# Mutations in a minibinder against an Aquimarina response regulator

The target is a response regulator from Aquimarina, possibly a single domain of it.

Target sequence: MLKPINILISEDENLNFVLLQKLLQRIIKSPLNIQHAINGKEAVEFCTQDTDLILMDIEMPIMNGFDASEILKQRYPNIPIIIQTAHCSKDHRLKAKKLGCNAFLAKPIIRKDFESLVSYILPAVAAC

Starting binder sequence: MSERERRELMEEIFRMARKAFERRIERLEERRGGRGRPSREEVEEVLERVLQTAKMLFDELLND

A model of the two together, with the target as the first chain:
């Protein structure tokens, strides 16, 4: 039986969300479920043990992505989290590493870097 | 995709880009406590980032 790949995208800018959705649809050949959270609170609420990957924007209102990532890593330590931000400071990189986040991507997203990273983290999916 | 459908989709992308730009500018103003405008360099950086994202999305649509 084919199992769907469940991806949670936490992103409050529709422009970025639609881009990420299109890139994932290009990479992932299996059935794909994408859930969209527009803040960190929704990301924490929507995540389940069946979630395979979290794409987390750290520059969100209400609850920032580091606070949400900390909660999610405590609840689901094995679910990989990719942090995204326009501002790649050394402090942000260190904080992501200390929280156990699996990767850090600078915005704007570079297609090939994103594809390589997703394929590395989810090796069961292959890009053509 | 028809020329009309392409134009409508591009208009939607521009609307999303405008909204993204406005929200990013508002966030910069909030960091300053609402007391000052972002610098020219900050505004240019936000604009460049937003336009690059919009261009990438447009390019993905052309590859369909």
């Amino acid at each position: 039986m084919l199992k769907p790949i469940n991806i949670l995208i936490s992103e409050d800018e529709n422009l970025n969300f639609v881009l990420l959705q299109k890139l994932l649809q290009r990479i992932i050949k299996s059935p794909l479920n994408i859930q969209h959270a527009i803040n960190g609170k929704e990301a924490v609420e929507f995540c389940t043990q069946d979630t395979d990957l979290i794409l987390m924007d750290i520059e969100m209102p209400i609850m920032n992505g580091f606070d949400a990532s900390e909660i999610l890593k405590q609840r689901y330590p094995n679910i990989p989290i990719i942090i995204q931000t326009a501002h790649c400071s050394k402090d942000h990189r260190l904080k992501a590493k200390k929280l156990g986040c699996n990767a850090f991507l600078a915005k704007p997203i570079i297609r090939k870097d994103f594809e390589s990273l997703v394929s590395y983290i989810l090796p069961a999916v292959a890009a053509c | 995709m028809s020329e009309r459908e392409r134009r409508e989709l591009m208009e939607e992308i521009f609307r999303m880009a405008r909204k993204a730009f406005e929200r990013r500018i508002e966030r910069l103003e909030e960091r300053r406590g609402g007391r000052g405008r972002p610098s020219r360099e900050e505004v240019e950086e936000v604009l460049e980032r937003v336009l690059q994202t919009a261009k990438m999305l447009f390019d993905e649509l052309l590859n369909d």

All structures and outcomes here are computed predictions about the interface, not measurements.

## Step 1: R27Q, L57V and L61I

In the starting binder, R27 forms a salt bridge with target D12 and lies against P61, L57 rests on target V18 and L19, and L61 grazes target K22. Predicted binding with R27Q, L57V and L61I holds about level, and the start remains the working design.

Q27 loses the bridge, V57 shifts to target L15 and L19, and I61 still grazes K22. Binder R24 gains bridges to target E11 and D12, which may offset the loss.

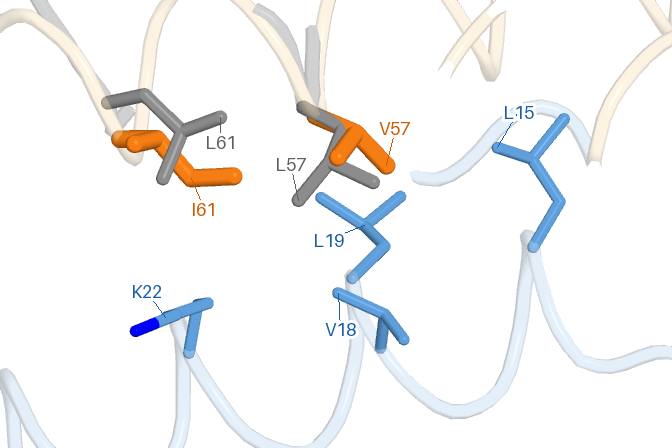
L57V and L61I near target L15, V18, L19 and K22, with old side chains in gray, new ones in orange and target residues in blue. Here and below, any dashes link polar atoms that lie close in one sampled model; the discussion ignores those that don't recur across predictions.

## Step 2: R27K, E48R and D64Q

Of these binder residues, only R27, with its bridge to target D12, makes lasting contact. The thing to know about R27K, E48R and D64Q is that together they strengthen the predicted interaction. All three enter the working design.

K27 keeps the bridge, R48 stays clear of the target, and Q64 brushes target K22. Binder A20 also settles against target L15. No single mutation can be credited.

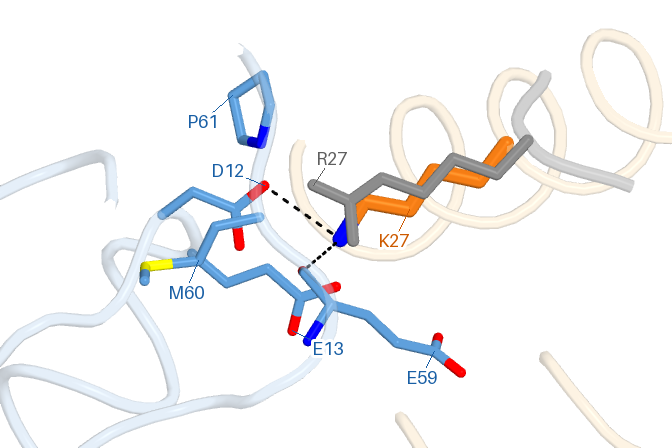
R27K beside target D12, E13, E59, M60 and P61.

## Step 3: M16F

Binder M16, in the first helix, lies against target N14, L15 and V18. The call for M16F is that predicted binding is down, so methionine stays.

F16 meets the same residues, so the contacts do not explain the drop. A flexible methionine may fit this surface better than a rigid ring.

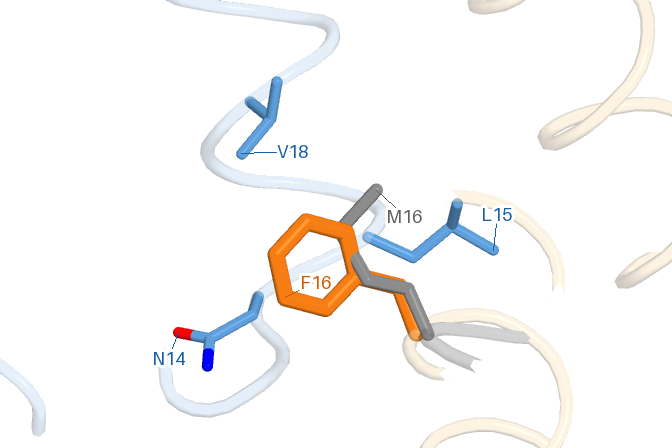
M16F with target N14, L15 and V18.

## Step 4: Q52R, T53Q and A54I

In the binder's second helix, Q52 rests on target P108 and T53 on target L15, which A54 just reaches. Consider Q52R, T53Q and A54I, which together worsen modelled binding and are dropped.

R52 and Q53 keep those partners, Q53 and binder R24 gain hydrogen bonds to target N16, and I54 has no lasting contact. The larger side chains may fit less well, but the contacts offer no clear cause.

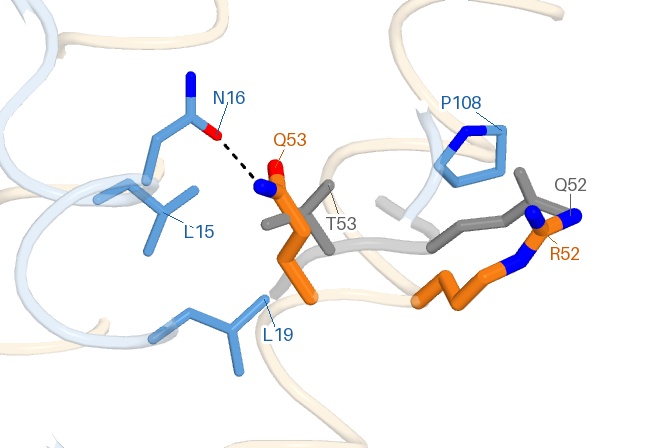
T53Q and Q52R near target L15, N16, L19 and P108.

## Step 5: R23Q

Binder R23 forms a salt bridge with target D12. Relative to the working design, R23Q strengthens the predicted association, and it is carried forward.

Q23 hydrogen bonds to the backbone of D12 and lies against target E13. Since binder K27 already pairs with D12, a neutral amide that engages the backbone may be more useful than another positive charge.

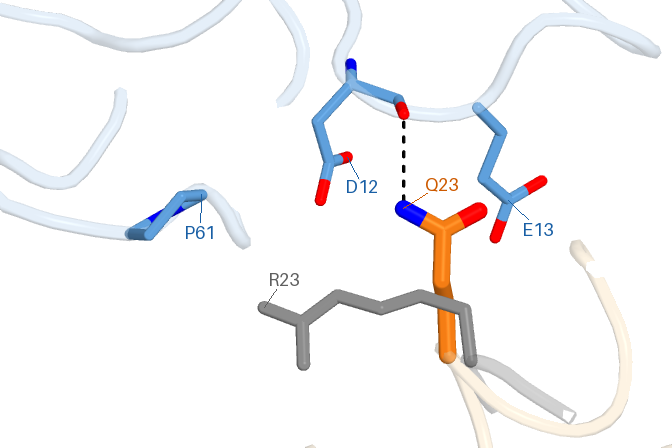
R23Q beside target D12, E13 and P61.

## Step 6: R24L, R35H and R49G

Binder R24 lies against target E13 and bridges to it, while R35 sits in a loop without lasting contact. Binder R49 hydrogen bonds to the backbone of target A86 and rests on P108. With R24L, R35H and R49G, the binder is predicted to bind less avidly, and the set is discarded.

L24 touches E13 but cannot pair with its charge, H35 remains unengaged, and G49 only skims P108. Binder T53 gains target L19, while M16 and Q23 lose packing against target N14 and E13, respectively. The missing polar bonds are a plausible cause.

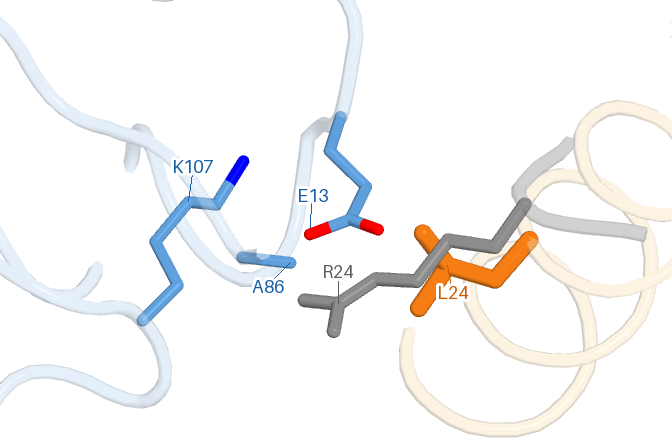
R24L with target E13, A86 and K107.

## Step 7: R49E, V50D and E60F

Binder R49 engages target A86 and P108, and V50 grazes target L15. Binder E60 lies against target L23 and bridges to R26 and R111. Predicted binding with R49E, V50D and E60F worsens sharply, and none is kept.

No reliable bound arrangement emerges. Placing an acid beside the target's leucine while removing one from its arginines could be doubly costly.

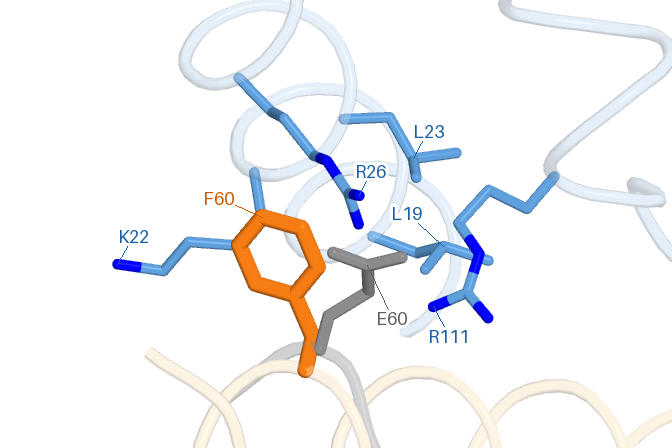
E60F near target L19, K22, L23, R26 and R111.

## Step 8: E60S

This mutation changes only binder E60, the partner of target L23, R26 and R111. E60S weakens the predicted interaction, so glutamate stays.

S60 makes only glancing contact with target K22 and R26. Binder R31 also loses a bridge to target E59, and A54 its packing against target L15. Serine probably offers too little reach to replace either the bridges or the packing.

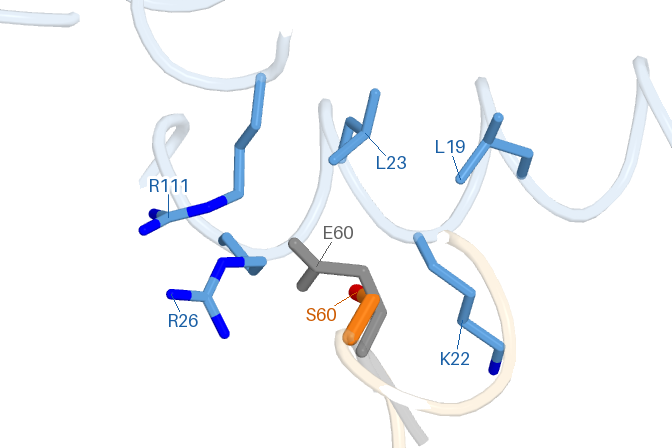
E60S with target L19, K22, L23, R26 and R111.

## Step 9: A17L, R31K and Q64Y

Binder A17 grazes target L15, and Q64 grazes target R26. Binder R31 bridges to target E59 and rests on H87. For A17L, R31K and Q64Y, predicted binding is far down, and the working design stands.

L17 gains nothing, K31 and Y64 make no lasting contact, and binder A54 slips from L15. Lysine keeps the charge but may be too short to do the arginine's job, although its share of the loss is unknown.

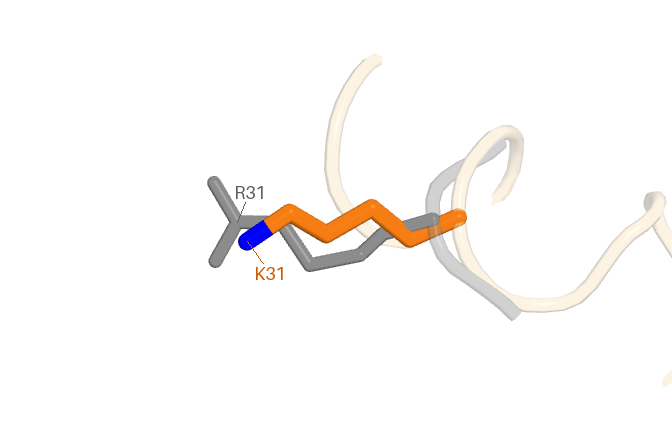
R31K, with the old binder laid onto the new pose and no target residue close enough to draw.

## Step 10: E60Q

Consider E60Q, which keeps the shape of the binder glutamate facing target L23, R26 and R111 but removes its charge. It worsens modelled binding and is not adopted.

Q60 only brushes those residues. Together with E60S, this suggests that charge matters to the glutamate's hold and that a neutral polar group is a poor substitute.

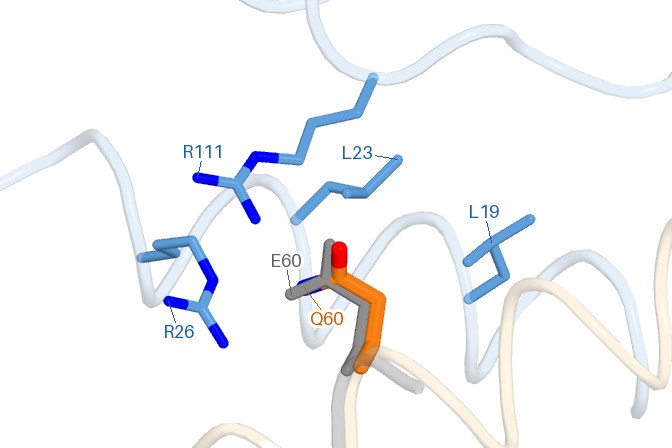
E60Q beside target L19, L23, R26 and R111.

## Step 11: L57K

Binder L57 sits against target V18 and L19. Relative to the working design, L57K greatly weakens the predicted association, and leucine is retained.

The complex cannot be modelled with confidence. Burying a charge against this hydrophobic patch is probably expensive, whereas the nonpolar valine was tolerated alongside other mutations in step 1.

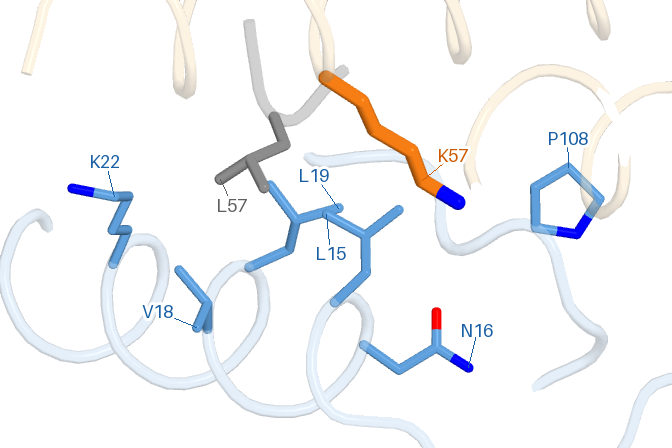
L57K near target L15, N16, V18, L19, K22 and P108.

## Step 12: A20M, R31K and M56F

Binder A20 nestles against target E13 and L15, R31 engages target E59 and H87, and M56 lies across target L19, I109, I110 and R111. With A20M, R31K and M56F, the binder is expected to bind far less avidly, and all are dropped.

M20 keeps its partners, F56 loses I110, and K31 again disengages. Binder K27 gains a bridge to E13, while A54 leaves L15. Sharing R31K with step 9 makes that mutation a suspect, though added bulk at 20 and 56 could also contribute.

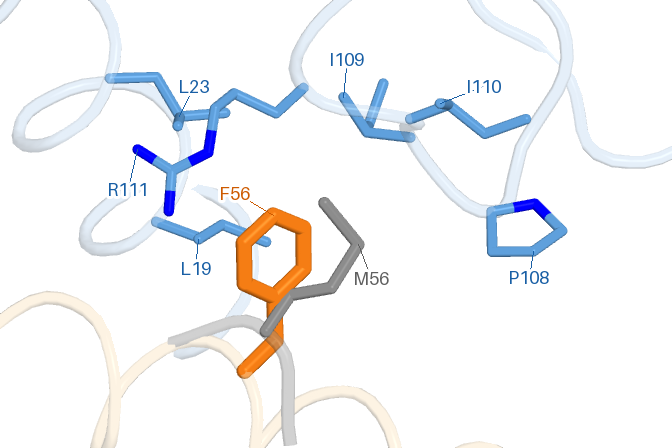
M56F with target L19, L23, P108, I109, I110 and R111.

## Step 13: T53V, L57S and E60M

Along the binder's second helix, T53 meets target L15, L57 meets V18 and L19, and E60 meets L23, R26 and R111. Predicted binding with T53V, L57S and E60M falls steeply, leaving the working design unchanged.

No trustworthy pose is found. A small polar residue at 57 probably strips away hydrophobic contact just as the bridges at 60 are removed.

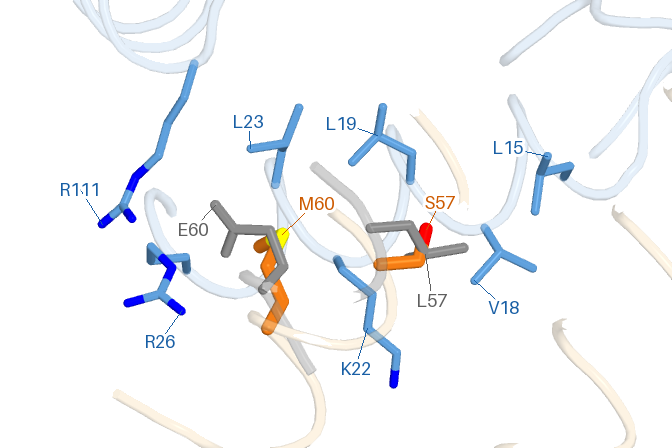
E60M and L57S near target L15, V18, L19, K22, L23, R26 and R111.

## Step 14: A20N, A54I and E60Y

Binder A20 and A54 both touch target L15, with A20 also against E13, while E60 pairs with target R26 and R111. Together, A20N, A54I and E60Y greatly weaken the predicted interaction and are set aside.

The binder's placement becomes uncertain. Enlarging both alanines may crowd L15, and tyrosine cannot form the glutamate's salt bridges.

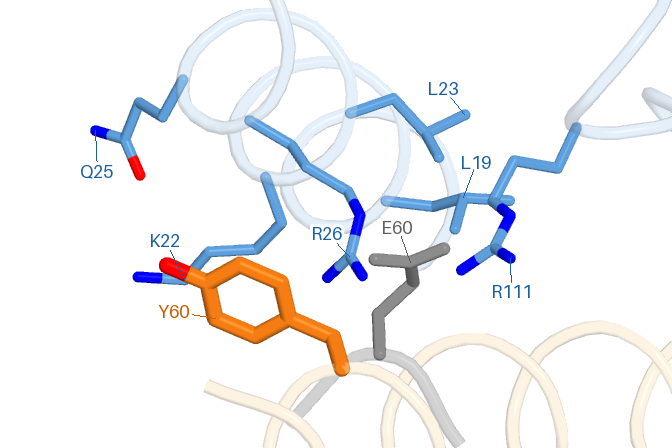
E60Y near target L19, K22, L23, Q25, R26 and R111.

## Step 15: A20K, Q23F and D59T

Binder A20 lies against target E13 and L15, Q23 bonds to the backbone of target D12, and binder D59 has no lasting partner. The call for A20K, Q23F and D59T is that predicted binding is sharply down, so none is carried forward.

There is no dependable complex to inspect. Phenylalanine cannot make the glutamine's side-chain hydrogen bond, and lysine may be too large at 20.

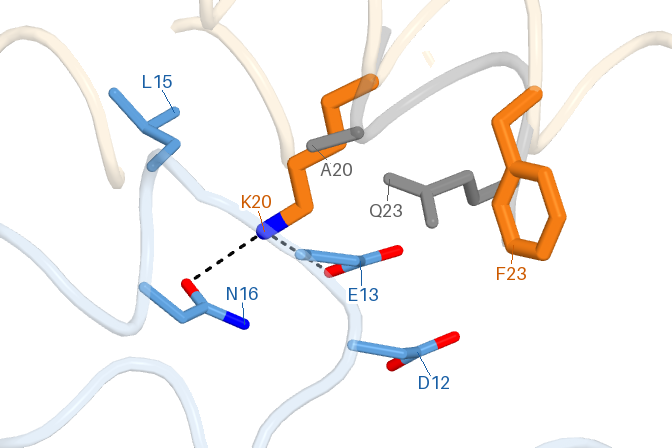
A20K and Q23F near target D12, E13, L15 and N16.

## Step 16: R24P, L28R and Q52N

Binder R24 bridges to target E13, L28 makes no lasting contact, and Q52 rests on target P108. Taken together, R24P, L28R and Q52N make modelled binding much worse, and the set is discarded.

The prediction settles on no convincing pose. Proline removes the charge at 24 and may also distort the first helix.

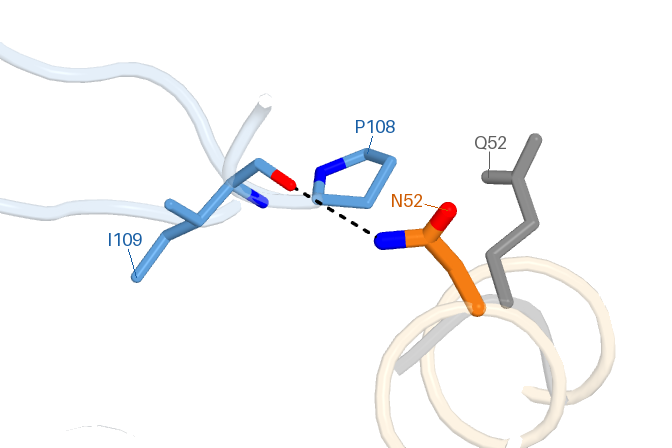
Q52N beside target P108 and I109.

## Step 17: R49G, D59W and E60V

Binder R49 engages target A86 and P108, D59 has no lasting partner, and E60 lies against target L23 and bridges to R26 and R111. Relative to the working design, R49G, D59W and E60V strengthen the predicted association, and all are adopted.

W59 lies against target R26 and R111, V60 against K22 and R26, and binder N63 gains a backbone hydrogen bond to R26. G49 only skims P108. Binder R31 loses its bridge to target E59, and R24 and M56 lose packing against target E13 and I109, respectively.

An aromatic ring suits arginine's flat, charged head, and valine suits the nonpolar stems of basic side chains. This packing may replace the bridges that S60 and Q60 simply lost, but no variant isolates the cause.

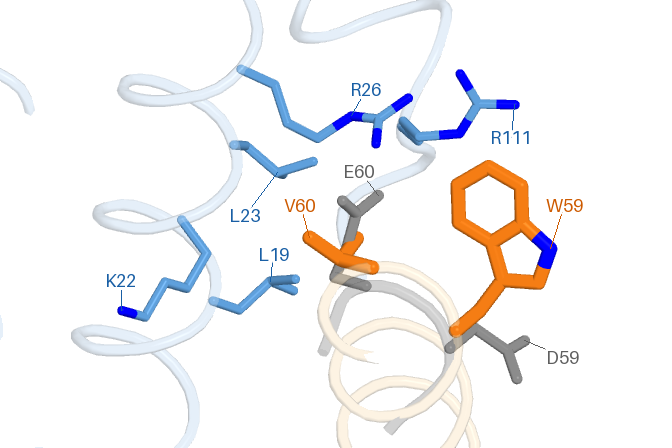
E60V and D59W with target L19, K22, L23, R26 and R111.

## Step 18: A20G, R24W and A54E

Binder A20 rests on target E13 and L15, R24 bridges to E13, and A54 grazes L15. With A20G, R24W and A54E, the binder is predicted to bind much less avidly, and the working design stands.

The bound arrangement is unreliable. Glycine may loosen the helix, tryptophan cannot form the bridge, and glutamate brings charge near a hydrophobic residue.

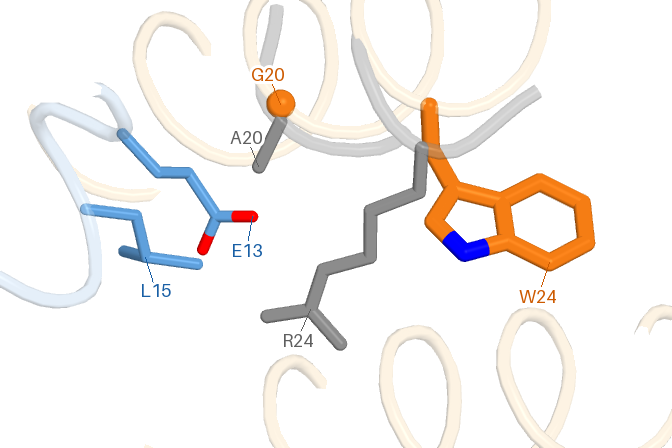
A20G and R24W near target E13 and L15, with the variant laid onto the earlier design's pose.

## Step 19: R24L, K27A and R31E

Binder R24 bridges to target E13. Binder K27 bridges to target D12 and bonds to the backbone of target E59, a residue that R31 grazes. Predicted binding with R24L, K27A and R31E worsens, and they are not kept.

None of the new residues holds a contact, although binder T53 gains target L19. Removing positive charge opposite these acidic loops is the likely cost.

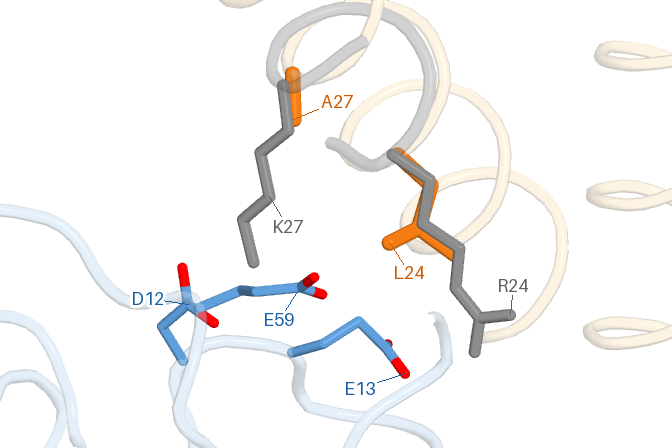
K27A and R24L beside target D12, E13 and E59.

## The final design

The best design overall comes from step 17 and carries R23Q, R27K, E48R, R49G, D59W, E60V and D64Q. Its interface is confidently modelled, and its predicted binding is far better than that of the start.

Final binder sequence: MSERERRELMEEIFRMARKAFEQRIEKLEERRGGRGRPSREEVEEVLRGVLQTAKMLFWVLLNQ

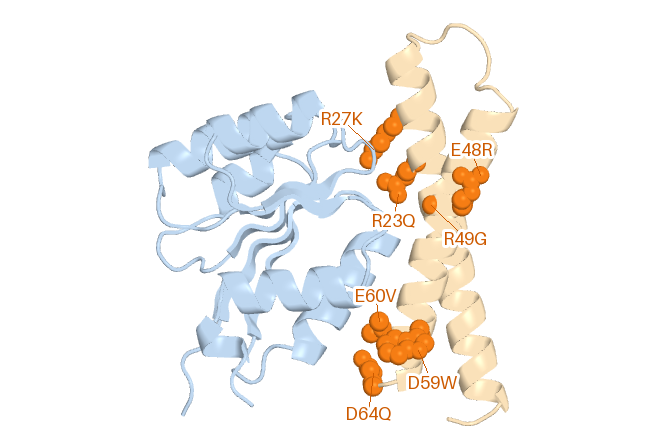
The final complex, with the target in pale blue, the binder in pale orange and side chains that differ from the start as orange spheres.

## What the target wants from a binder

Against the hydrophobic patch of target L15, V18 and L19, the predictions favor binder M16, a nonpolar residue such as leucine at 57, and the small A20 and A54. Binder T53 and M56 extend this surface, with Q52 on target P108.

Opposite the acidic loops bearing target D12, E13 and E59, they favor positive charge at binder 24 and 27 and a neutral, hydrogen-bonding glutamine at 23. Around target K22, R26 and R111, glutamate at binder 60 beats serine or glutamine, but the best design uses W59 with V60, supported by L61 and N63.

The clearest things to avoid are lysine at 57, phenylalanine at 16 and neutral polar residues at 60, each tested alone. With less certainty, because the mutations came in groups, the predictions also disfavor replacing A20, A54, R24 or R31.